Client: My target is the prepilin-type processing-associated H-X9-DG protein from Haloferula, possibly just one domain of it: MAAHRELDEHPVVQAMVNGNVTRSQFEILLKEYAGWFSAWEPSVATLHPEVVAELGEFRFEKSLWLAEDLERLGVDVPAAAQEIRAAEDGARLAGELYVIEGSTLGGAAMMRSGKGFPSGANRFYEGYGARTGEAWMAMVAWLDGHVSGGAEVDRACAAAVETFAVFRGFLDRAAGA

My starting design is a 63-residue minibinder: QKLEVAKAIYDHLVEEVGSEKIVNSFLGPALRKIINNDLSPEEAREFLSDIFGGDDDFDFDFD

Predicted starting complex, target first:
Amino acid sequence: MAAHRELDEHPVVQAMVNGNVTRSQFEILLKEYAGWFSAWEPSVATLHPEVVAELGEFRFEKSLWLAEDLERLGVDVPAAAQEIRAAEDGARLAGELYVIEGSTLGGAAMMRSGKGFPSGANRFYEGYGARTGEAWMAMVAWLDGHVSGGAEVDRACAAAVETFAVFRGFLDRAAGA
Amino acid sequence: QKLEVAKAIYDHLVEEVGSEKIVNSFLGPALRKIINNDLSPEEAREFLSDIFGGDDDFDFDFD
């Protein structure tokens, strides 16, 4: 029996929205993201320099934002996660970008509520600030221009599921703290 | 400009995860509203401008 599991919001996200995330949960979460993005972002530049040029370098600086936040929390910045790199396939990369940029939109919308995070470590979730909506619209237009046909959409969807599962794992581990 | 791929991926995520609430915990409700209400690109842009526009200092106008 599948389908109706977990209809509730994730408890760590709920805590962040309500201003109740603990320092320990938040530290674990940002460390997970930092390890991931510090590996993923340079690999996009290596494997897809034309995508970075087209979409803008500003979209590939989240590892720097996370390092800034971890310094504010007084936590060592972790090493880049081994075995993490951007998909070589362009359609799969599009799926990864969808989840990353969608989560950026979601985080920035959450931050507009003015809740704030431990030690003012807000940079990662501020996203692109006032430009976040425009950045998202440009991303989805790019997807429509670069993912065509059923096979490419299928690969983008598969990569999105994989990326979502990875990021959900970060939230799950933070929840266990 | 039709948001076709974004809609396809969103729908697939909801199907595979089995919970729209869990997907929205991660991606936030703004994206859900755009996708589920079939907003045109112009409507989506206006909706997002209402959320993010204003006197925010993040790379808002270098002058």
């Amino acid at each position: 029996m599948a389908a109706h599991r977990e209809l509730d919001e994730h408890p760590v996200v709920q805590a962040m929205v309500n201003g109740n995330v603990t320092r320990s949960q938040f530290e674990i979460l940002l460390k997970e993201y930092a390890g991931w993005f510090s590996a993923w972002e340079p690999s996009v530049a290596t494997l897809h320099p034309e995508v970075v040029a087209e979409l803008g370098e500003f979209r590939f600086e989240k590892s720097l934002w996370l390092a800034e936040d971890l310094e504010r929390l007084g936590v060592d910045v972790p090493a880049a996660a081994q075995e993490i790199r951007a998909a070589e396939d362009g359609a799969r990369l599009a799926g990864e970008l969808y989840v990353i940029e969608g989560s950026t939109l979601g985080g920035a919308a959450m931050m507009r509520s003015g809740k704030g995070f431990p030690s003012g470590a807000n940079r990662f979730y501020e996203g692109y600030g006032a430009r976040t909506g425009e950045a998202w619209m440009a991303m989805v237009a790019w997807l429509d221009g670069h993912v065509s046909g059923g096979a490419e959409v299928d690969r983008a969807c598969a990569a999105a599921v994989e990326t979502f599962a990875v990021f959900r794992g970060f939230l799950d581990r933070a929840a266990g703290a | 400009q039709k948001l076709e791929v974004a809609k396809a991926i969103y729908d697939h995520l909801v199907e595979e995860v089995g919970s729209e609430k869990i997907v929205n915990s991660f991606l936030g409700p703004a994206l859900r509203k755009i996708i589920n209400n079939d907003l045109s690109p112009e409507e989506a842009r206006e909706f997002l401008s209402d959320i993010f526009g204003g006197d925010d200092d993040f790379d808002f106008d270098f002058d």

Where does it sit?

Consultant: On a largely hydrophobic, helical surface spanning target residues Tyr98 to Arg112, Thr132 to Asp144 and Val153 to Leu171, plus nearby loops. Residues numbered up to 63 are the binder's unless I say otherwise, and higher numbers are the target's. All structures and binding changes here are computed, with no measurement to confirm them.

Client: What does the first trial, p.Ile51Val/p.Phe52Tyr/p.Asp56Ile, do?

Consultant: Predicted binding is much weaker. In helix 4, Val51 keeps the isoleucine's contacts. Tyr52 hydrogen-bonds to the Leu105 backbone but loses the phenylalanine's contacts with Arg112, Ala130, Thr132 and Gly133. Loop residue Ile56 only grazes the target. No single mutation can be blamed.

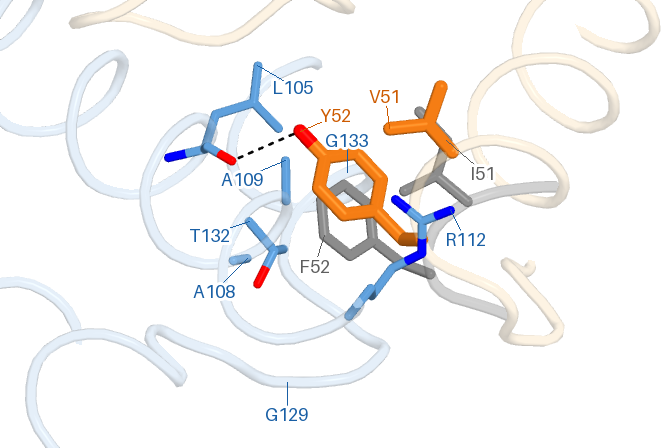
p.Phe52Tyr and p.Ile51Val near target Leu105, Ala109 and Arg112, with old side chains gray, new ones orange and target residues blue. Here and below, any dashes link polar atoms that lie close in one sampled model; the text counts only contacts that most of the models share.

Client: And p.Ala8Ile/p.Tyr10Glu/p.Phe26Ala?

Consultant: Much weaker predicted binding. In helix 1, Ile8 meets Val153 and Glu10 hydrogen-bonds to Tyr98. In helix 2, however, Phe26 lies against Val99, Ser103, Phe164, Phe167 and Leu171, and alanine holds none of them. Emptying that greasy patch is the likely cost.

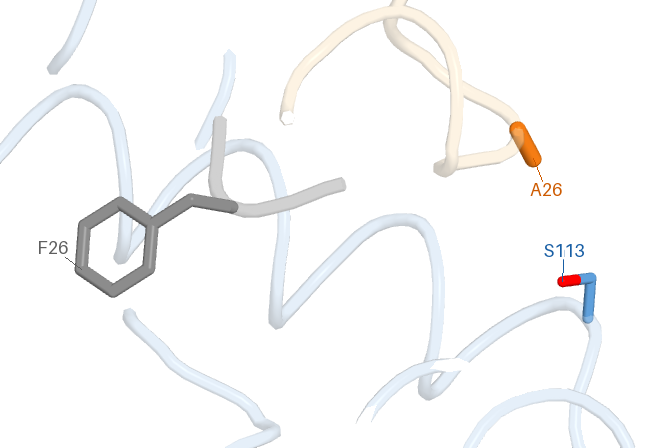
p.Phe26Ala with target Ser113, the old binder overlaid on the new pose.

Client: What about p.Val5Met/p.Phe52Tyr?

Consultant: Predicted binding is essentially unchanged, so the starting sequence remains the working design. Met5, in helix 1, newly reaches Val153. Tyr52 again bonds to Leu105, this time keeping most of the phenylalanine's neighbors, which suggests tyrosine can fit here.

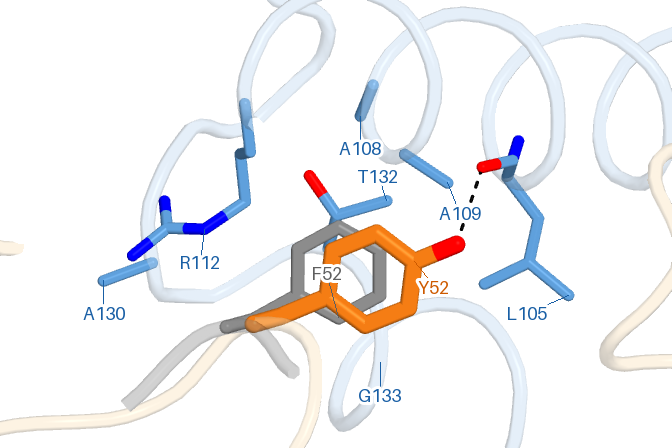
p.Phe52Tyr among target Leu105, Arg112 and Thr132.

Client: Next, p.Ser19Met/p.Phe52Val?

Consultant: Binding is predicted to be far weaker. Loop position 19 has no steady contact either way. Val52 loses everything the ring touches, and the binder shifts, so a small branched side chain probably cannot fill this space.

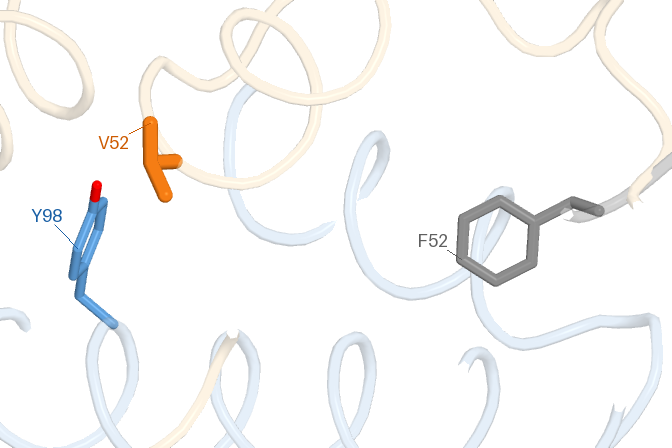
p.Phe52Val with target Tyr98, the old binder overlaid on the new pose.

Client: How does p.Ala8Asp/p.Leu48Lys fare?

Consultant: Predicted binding weakens sharply. Asp8 touches Val153, while in helix 4 Lys48 gives up the leucine's hold on Leu105, Gly133, Trp136 and Met137, and the binder moves. Both mutations bring charge to nonpolar surface, a plausible penalty.

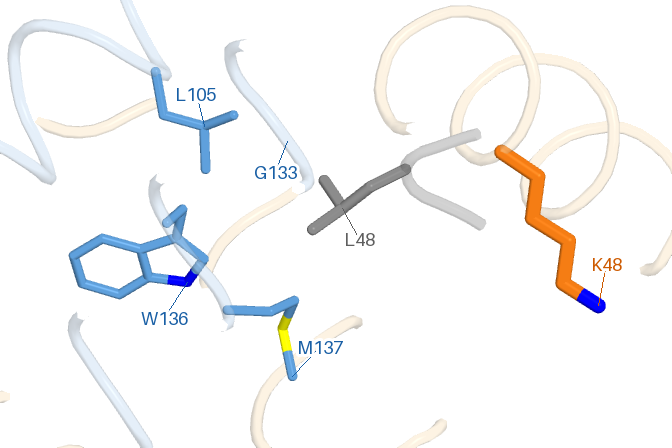
p.Leu48Lys beside target Leu105, Trp136 and Met137.

Client: And p.Ile22Val/p.Leu48Val?

Consultant: Weaker, by prediction. In helix 2, Val22 keeps Phe164 but trades target Glu9 and Arg168 for target Leu7. Val48 retains only Gly133, apparently too short to reach the leucine's other partners.

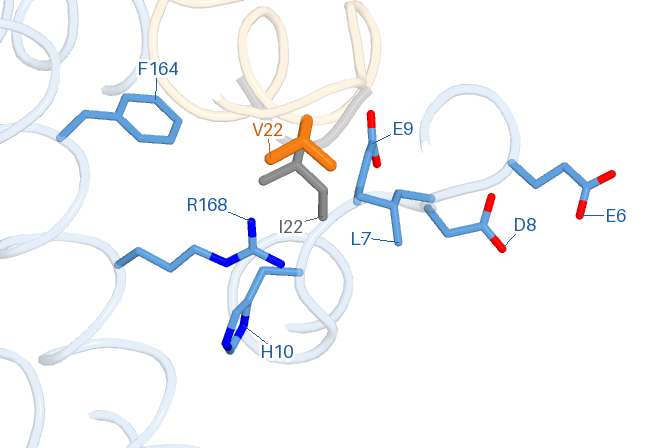
p.Ile22Val near target Leu7, Phe164 and Arg168.

Client: What happens with p.His12Gln/p.Ile22Val/p.Phe26His?

Consultant: Predicted binding is weaker. Gln12 preserves helix 1's contact with Cys157, and Val22 touches only Phe164. His26 still meets Phe164 and Phe167 but loses Val99, Ser103 and Leu171. A smaller, more polar ring may suit this patch less well.

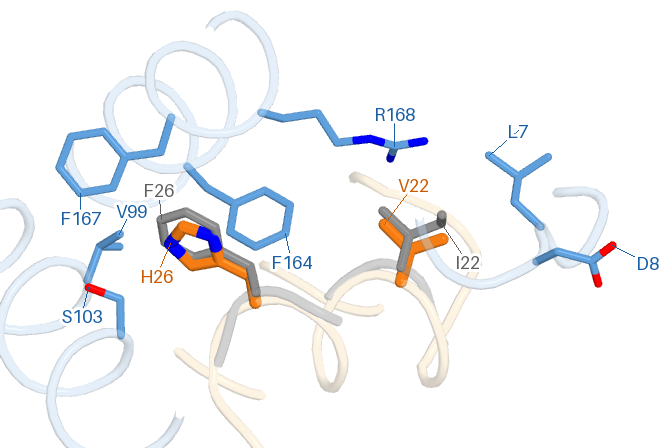
p.Phe26His and p.Ile22Val near target Phe164 and Phe167.

Client: Then p.Glu4Asp/p.Phe52Met?

Consultant: The prediction is weaker binding. At the start of helix 1, Asp4 lacks the backbone hydrogen bond that Glu4 makes to Asp144. Met52 keeps only Ala108, Ala109 and Thr132, covering less than a flat ring does. Either loss could matter.

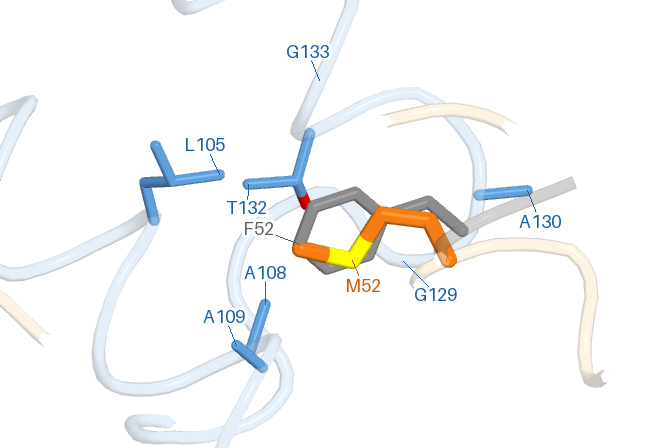
p.Phe52Met beside target Ala108, Ala109 and Thr132.

Client: What about p.Ser19Ala/p.Phe58Val?

Consultant: Predicted binding comes out weaker. Both are loop positions: 19 stays clear of the target, and Val58 loses only a glancing touch on Arg131. Ile34 also leaves Trp136, but the contacts offer no clear explanation.

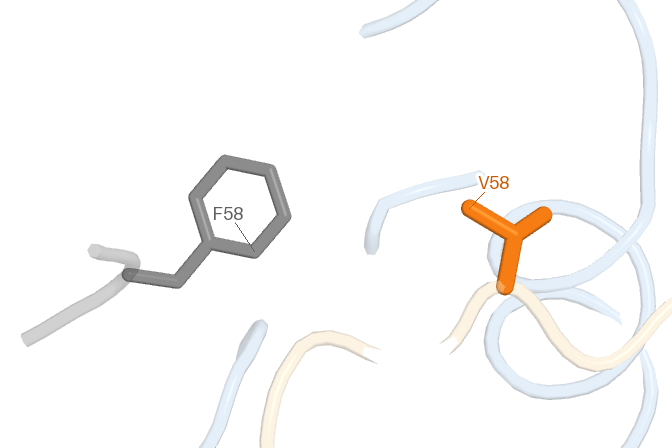
p.Phe58Val, the old binder overlaid on the new pose, with no target residue near enough to draw.

Client: And p.Val5Met/p.Ala6Met?

Consultant: Predicted binding is stronger, and this becomes the working design. Met5 adds Val153 to the valine's contacts with Leu143, Asp144 and Val147. Met6 keeps Tyr98 and Val140 and reaches Trp136, while Tyr10 gains a backbone hydrogen bond to Tyr98. Long, flexible side chains seem to fill this hydrophobic stretch better, though Met6 is never tested alone.

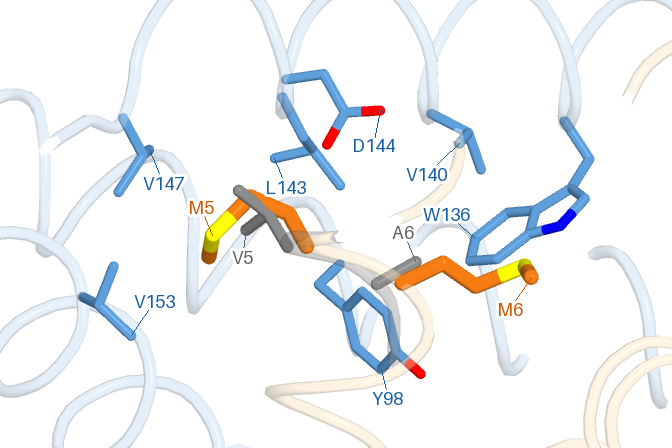
p.Val5Met and p.Ala6Met near target Tyr98, Trp136 and Val153.

Client: How about p.Met5Val/p.Phe26Pro?

Consultant: Far weaker binding is predicted. Val5 gives up Val153, and Pro26 merely brushes the target where the aromatic ring sits snugly. Proline also lacks a backbone NH and may distort helix 2.

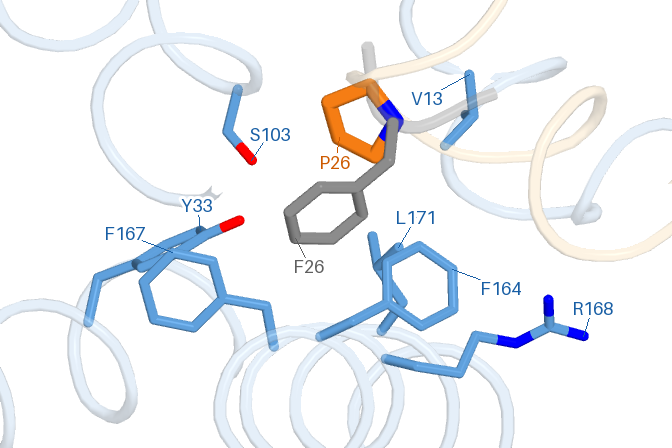
p.Phe26Pro near target Phe164, Phe167 and Leu171.

Client: Next, p.Leu13Met/p.Leu48Val?

Consultant: Predicted binding is much weaker. In helix 1, Met13 keeps Tyr98, Ala160 and Phe164 but swaps Val161 for Val99. Val48 trades Met137 for Leu105, and the backbone bonds from Glu4 and Tyr10 disappear. Shape may matter as much as hydrophobicity at these positions.

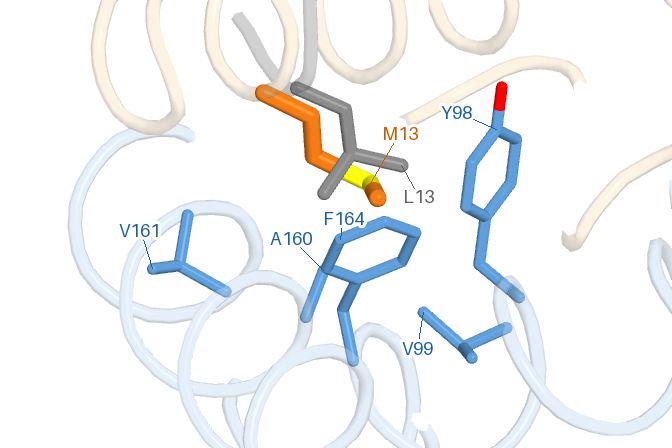
p.Leu13Met among target Tyr98, Val99, Val161 and Phe164.

Client: And p.Met5Ile/p.Ile22Val?

Consultant: There is no real change in predicted binding, so the working design stays. Ile5 keeps Leu143 and Val147 but loses Val153 and Asp144, and Val22 holds Phe164. Valine seems tolerable at 22, which points toward its companion mutations in the earlier trials.

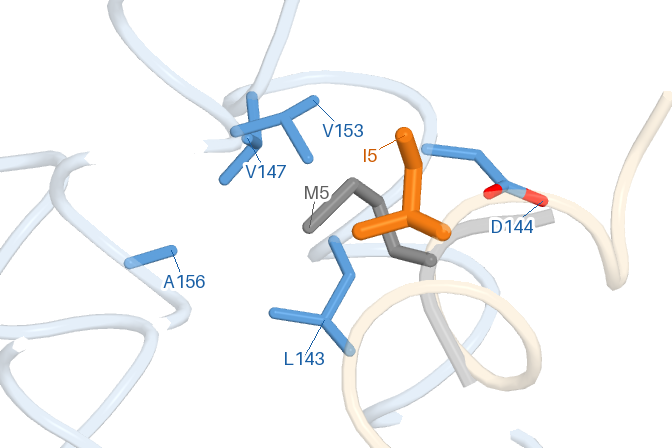
p.Met5Ile near target Leu143, Val147 and Val153.

Client: What does p.Leu13Ile/p.Ala44Val do?

Consultant: It makes predicted binding much weaker. Ile13 loses Val161, as Met13 does, while Val44 in helix 4 keeps the alanine's contact with Met137. These changes are modest for so large a drop. Both new side chains branch near the backbone, which may strain their helices.

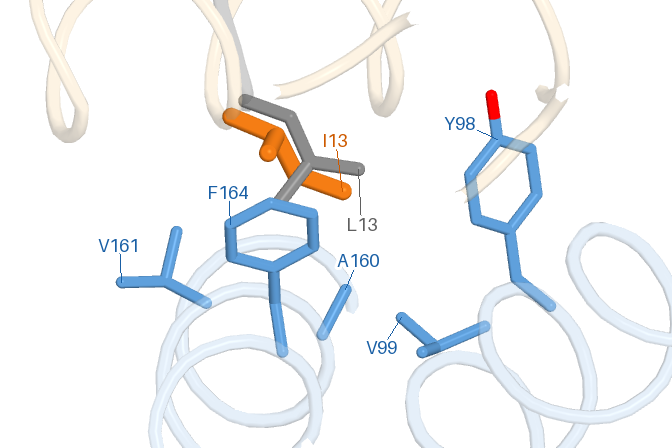
p.Leu13Ile among target Tyr98, Ala160, Val161 and Phe164.

Client: And p.Gln1Ser/p.Leu3Met/p.Asn24Ser?

Consultant: Stronger predicted binding makes this the working design. Gln1 has no steady contact, whereas Ser1 touches Ala141 and hydrogen-bonds to Asp144. Lys2 adds a backbone bond to that aspartate. Met3 keeps the leucine's contacts with Val140 and Asp144, and position 24 stays clear of the target. Better anchoring of the N-terminal loop is plausible, but no mutation is isolated.

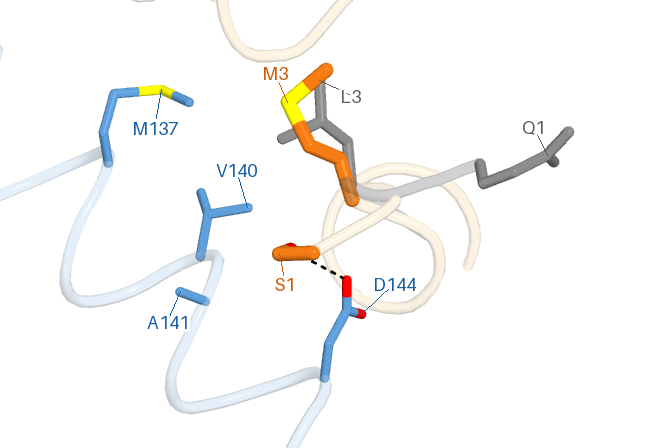
p.Leu3Met and p.Gln1Ser near target Val140, Ala141 and Asp144.

Client: Then p.Val17Thr/p.Phe26Pro?

Consultant: Binding is expected to be far weaker. Polar Thr17, in helix 1, only skims Phe164, which valine rests against. Pro26 touches just Ser103, abandoning Phe164, Phe167, Arg168 and Leu171. Both probably loosen the hold on the same target helix.

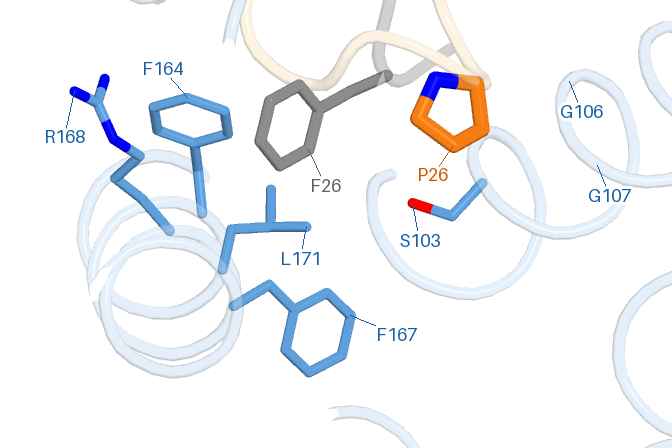
p.Phe26Pro near target Ser103, Phe164 and Phe167.

Client: What about p.His12Tyr/p.Ile22Lys?

Consultant: Predicted binding holds about level, and neither mutation is kept. Tyr12 adds Val161 to the Cys157 contact. Lys22 leaves Phe164 and Arg168 for target Asp8, an opposite charge. Gains and losses may cancel.

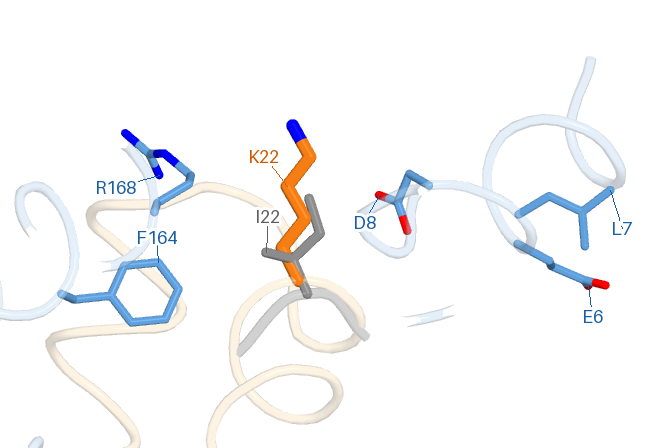
p.Ile22Lys near target Asp8, Phe164 and Arg168.

Client: Which design is best overall?

Consultant: The one carrying p.Gln1Ser/p.Leu3Met/p.Val5Met/p.Ala6Met/p.Asn24Ser, with much stronger predicted binding than the start and a confidently modelled interface: SKMEMMKAIYDHLVEEVGSEKIVSSFLGPALRKIINNDLSPEEAREFLSDIFGGDDDFDFDFD

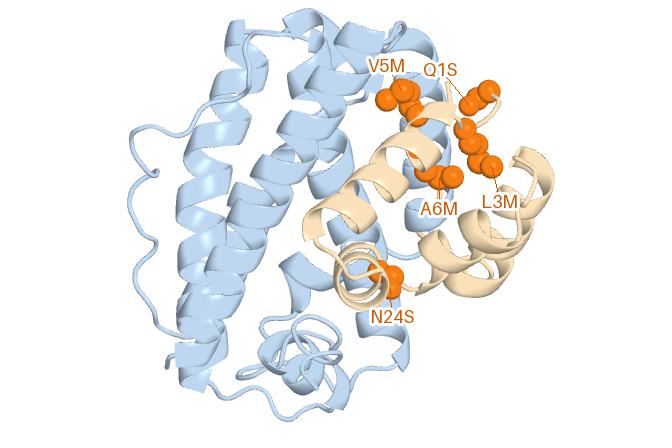
The final complex, with the target pale blue, the binder pale orange and side chains that differ from the start as orange spheres.

Client: So what does this target want from a binder?

Consultant: The predictions favor well-fitted hydrophobic side chains with a polar anchor at one end. They favor phenylalanine at 26 against Phe164, Phe167 and Leu171, and a large ring at 52 between Leu105 and Gly133, where tyrosine can be tolerated. Leucine is preferred at 13, against Tyr98 and Val161, and at 48, against Met137.

The gains come near the N-terminus, with methionines at 5 and 6 reaching Val153 and Trp136, and with Ser1 and the nearby backbone hydrogen-bonding to Asp144. Positions 12 and 22 look more forgiving.

Since mutations come in groups, the cautions are inferences. The predictions argue against small, polar or proline residues at 26, nonaromatic ones at 52, charge or a shorter side chain at 48, and even similar-sized replacements for Leu13.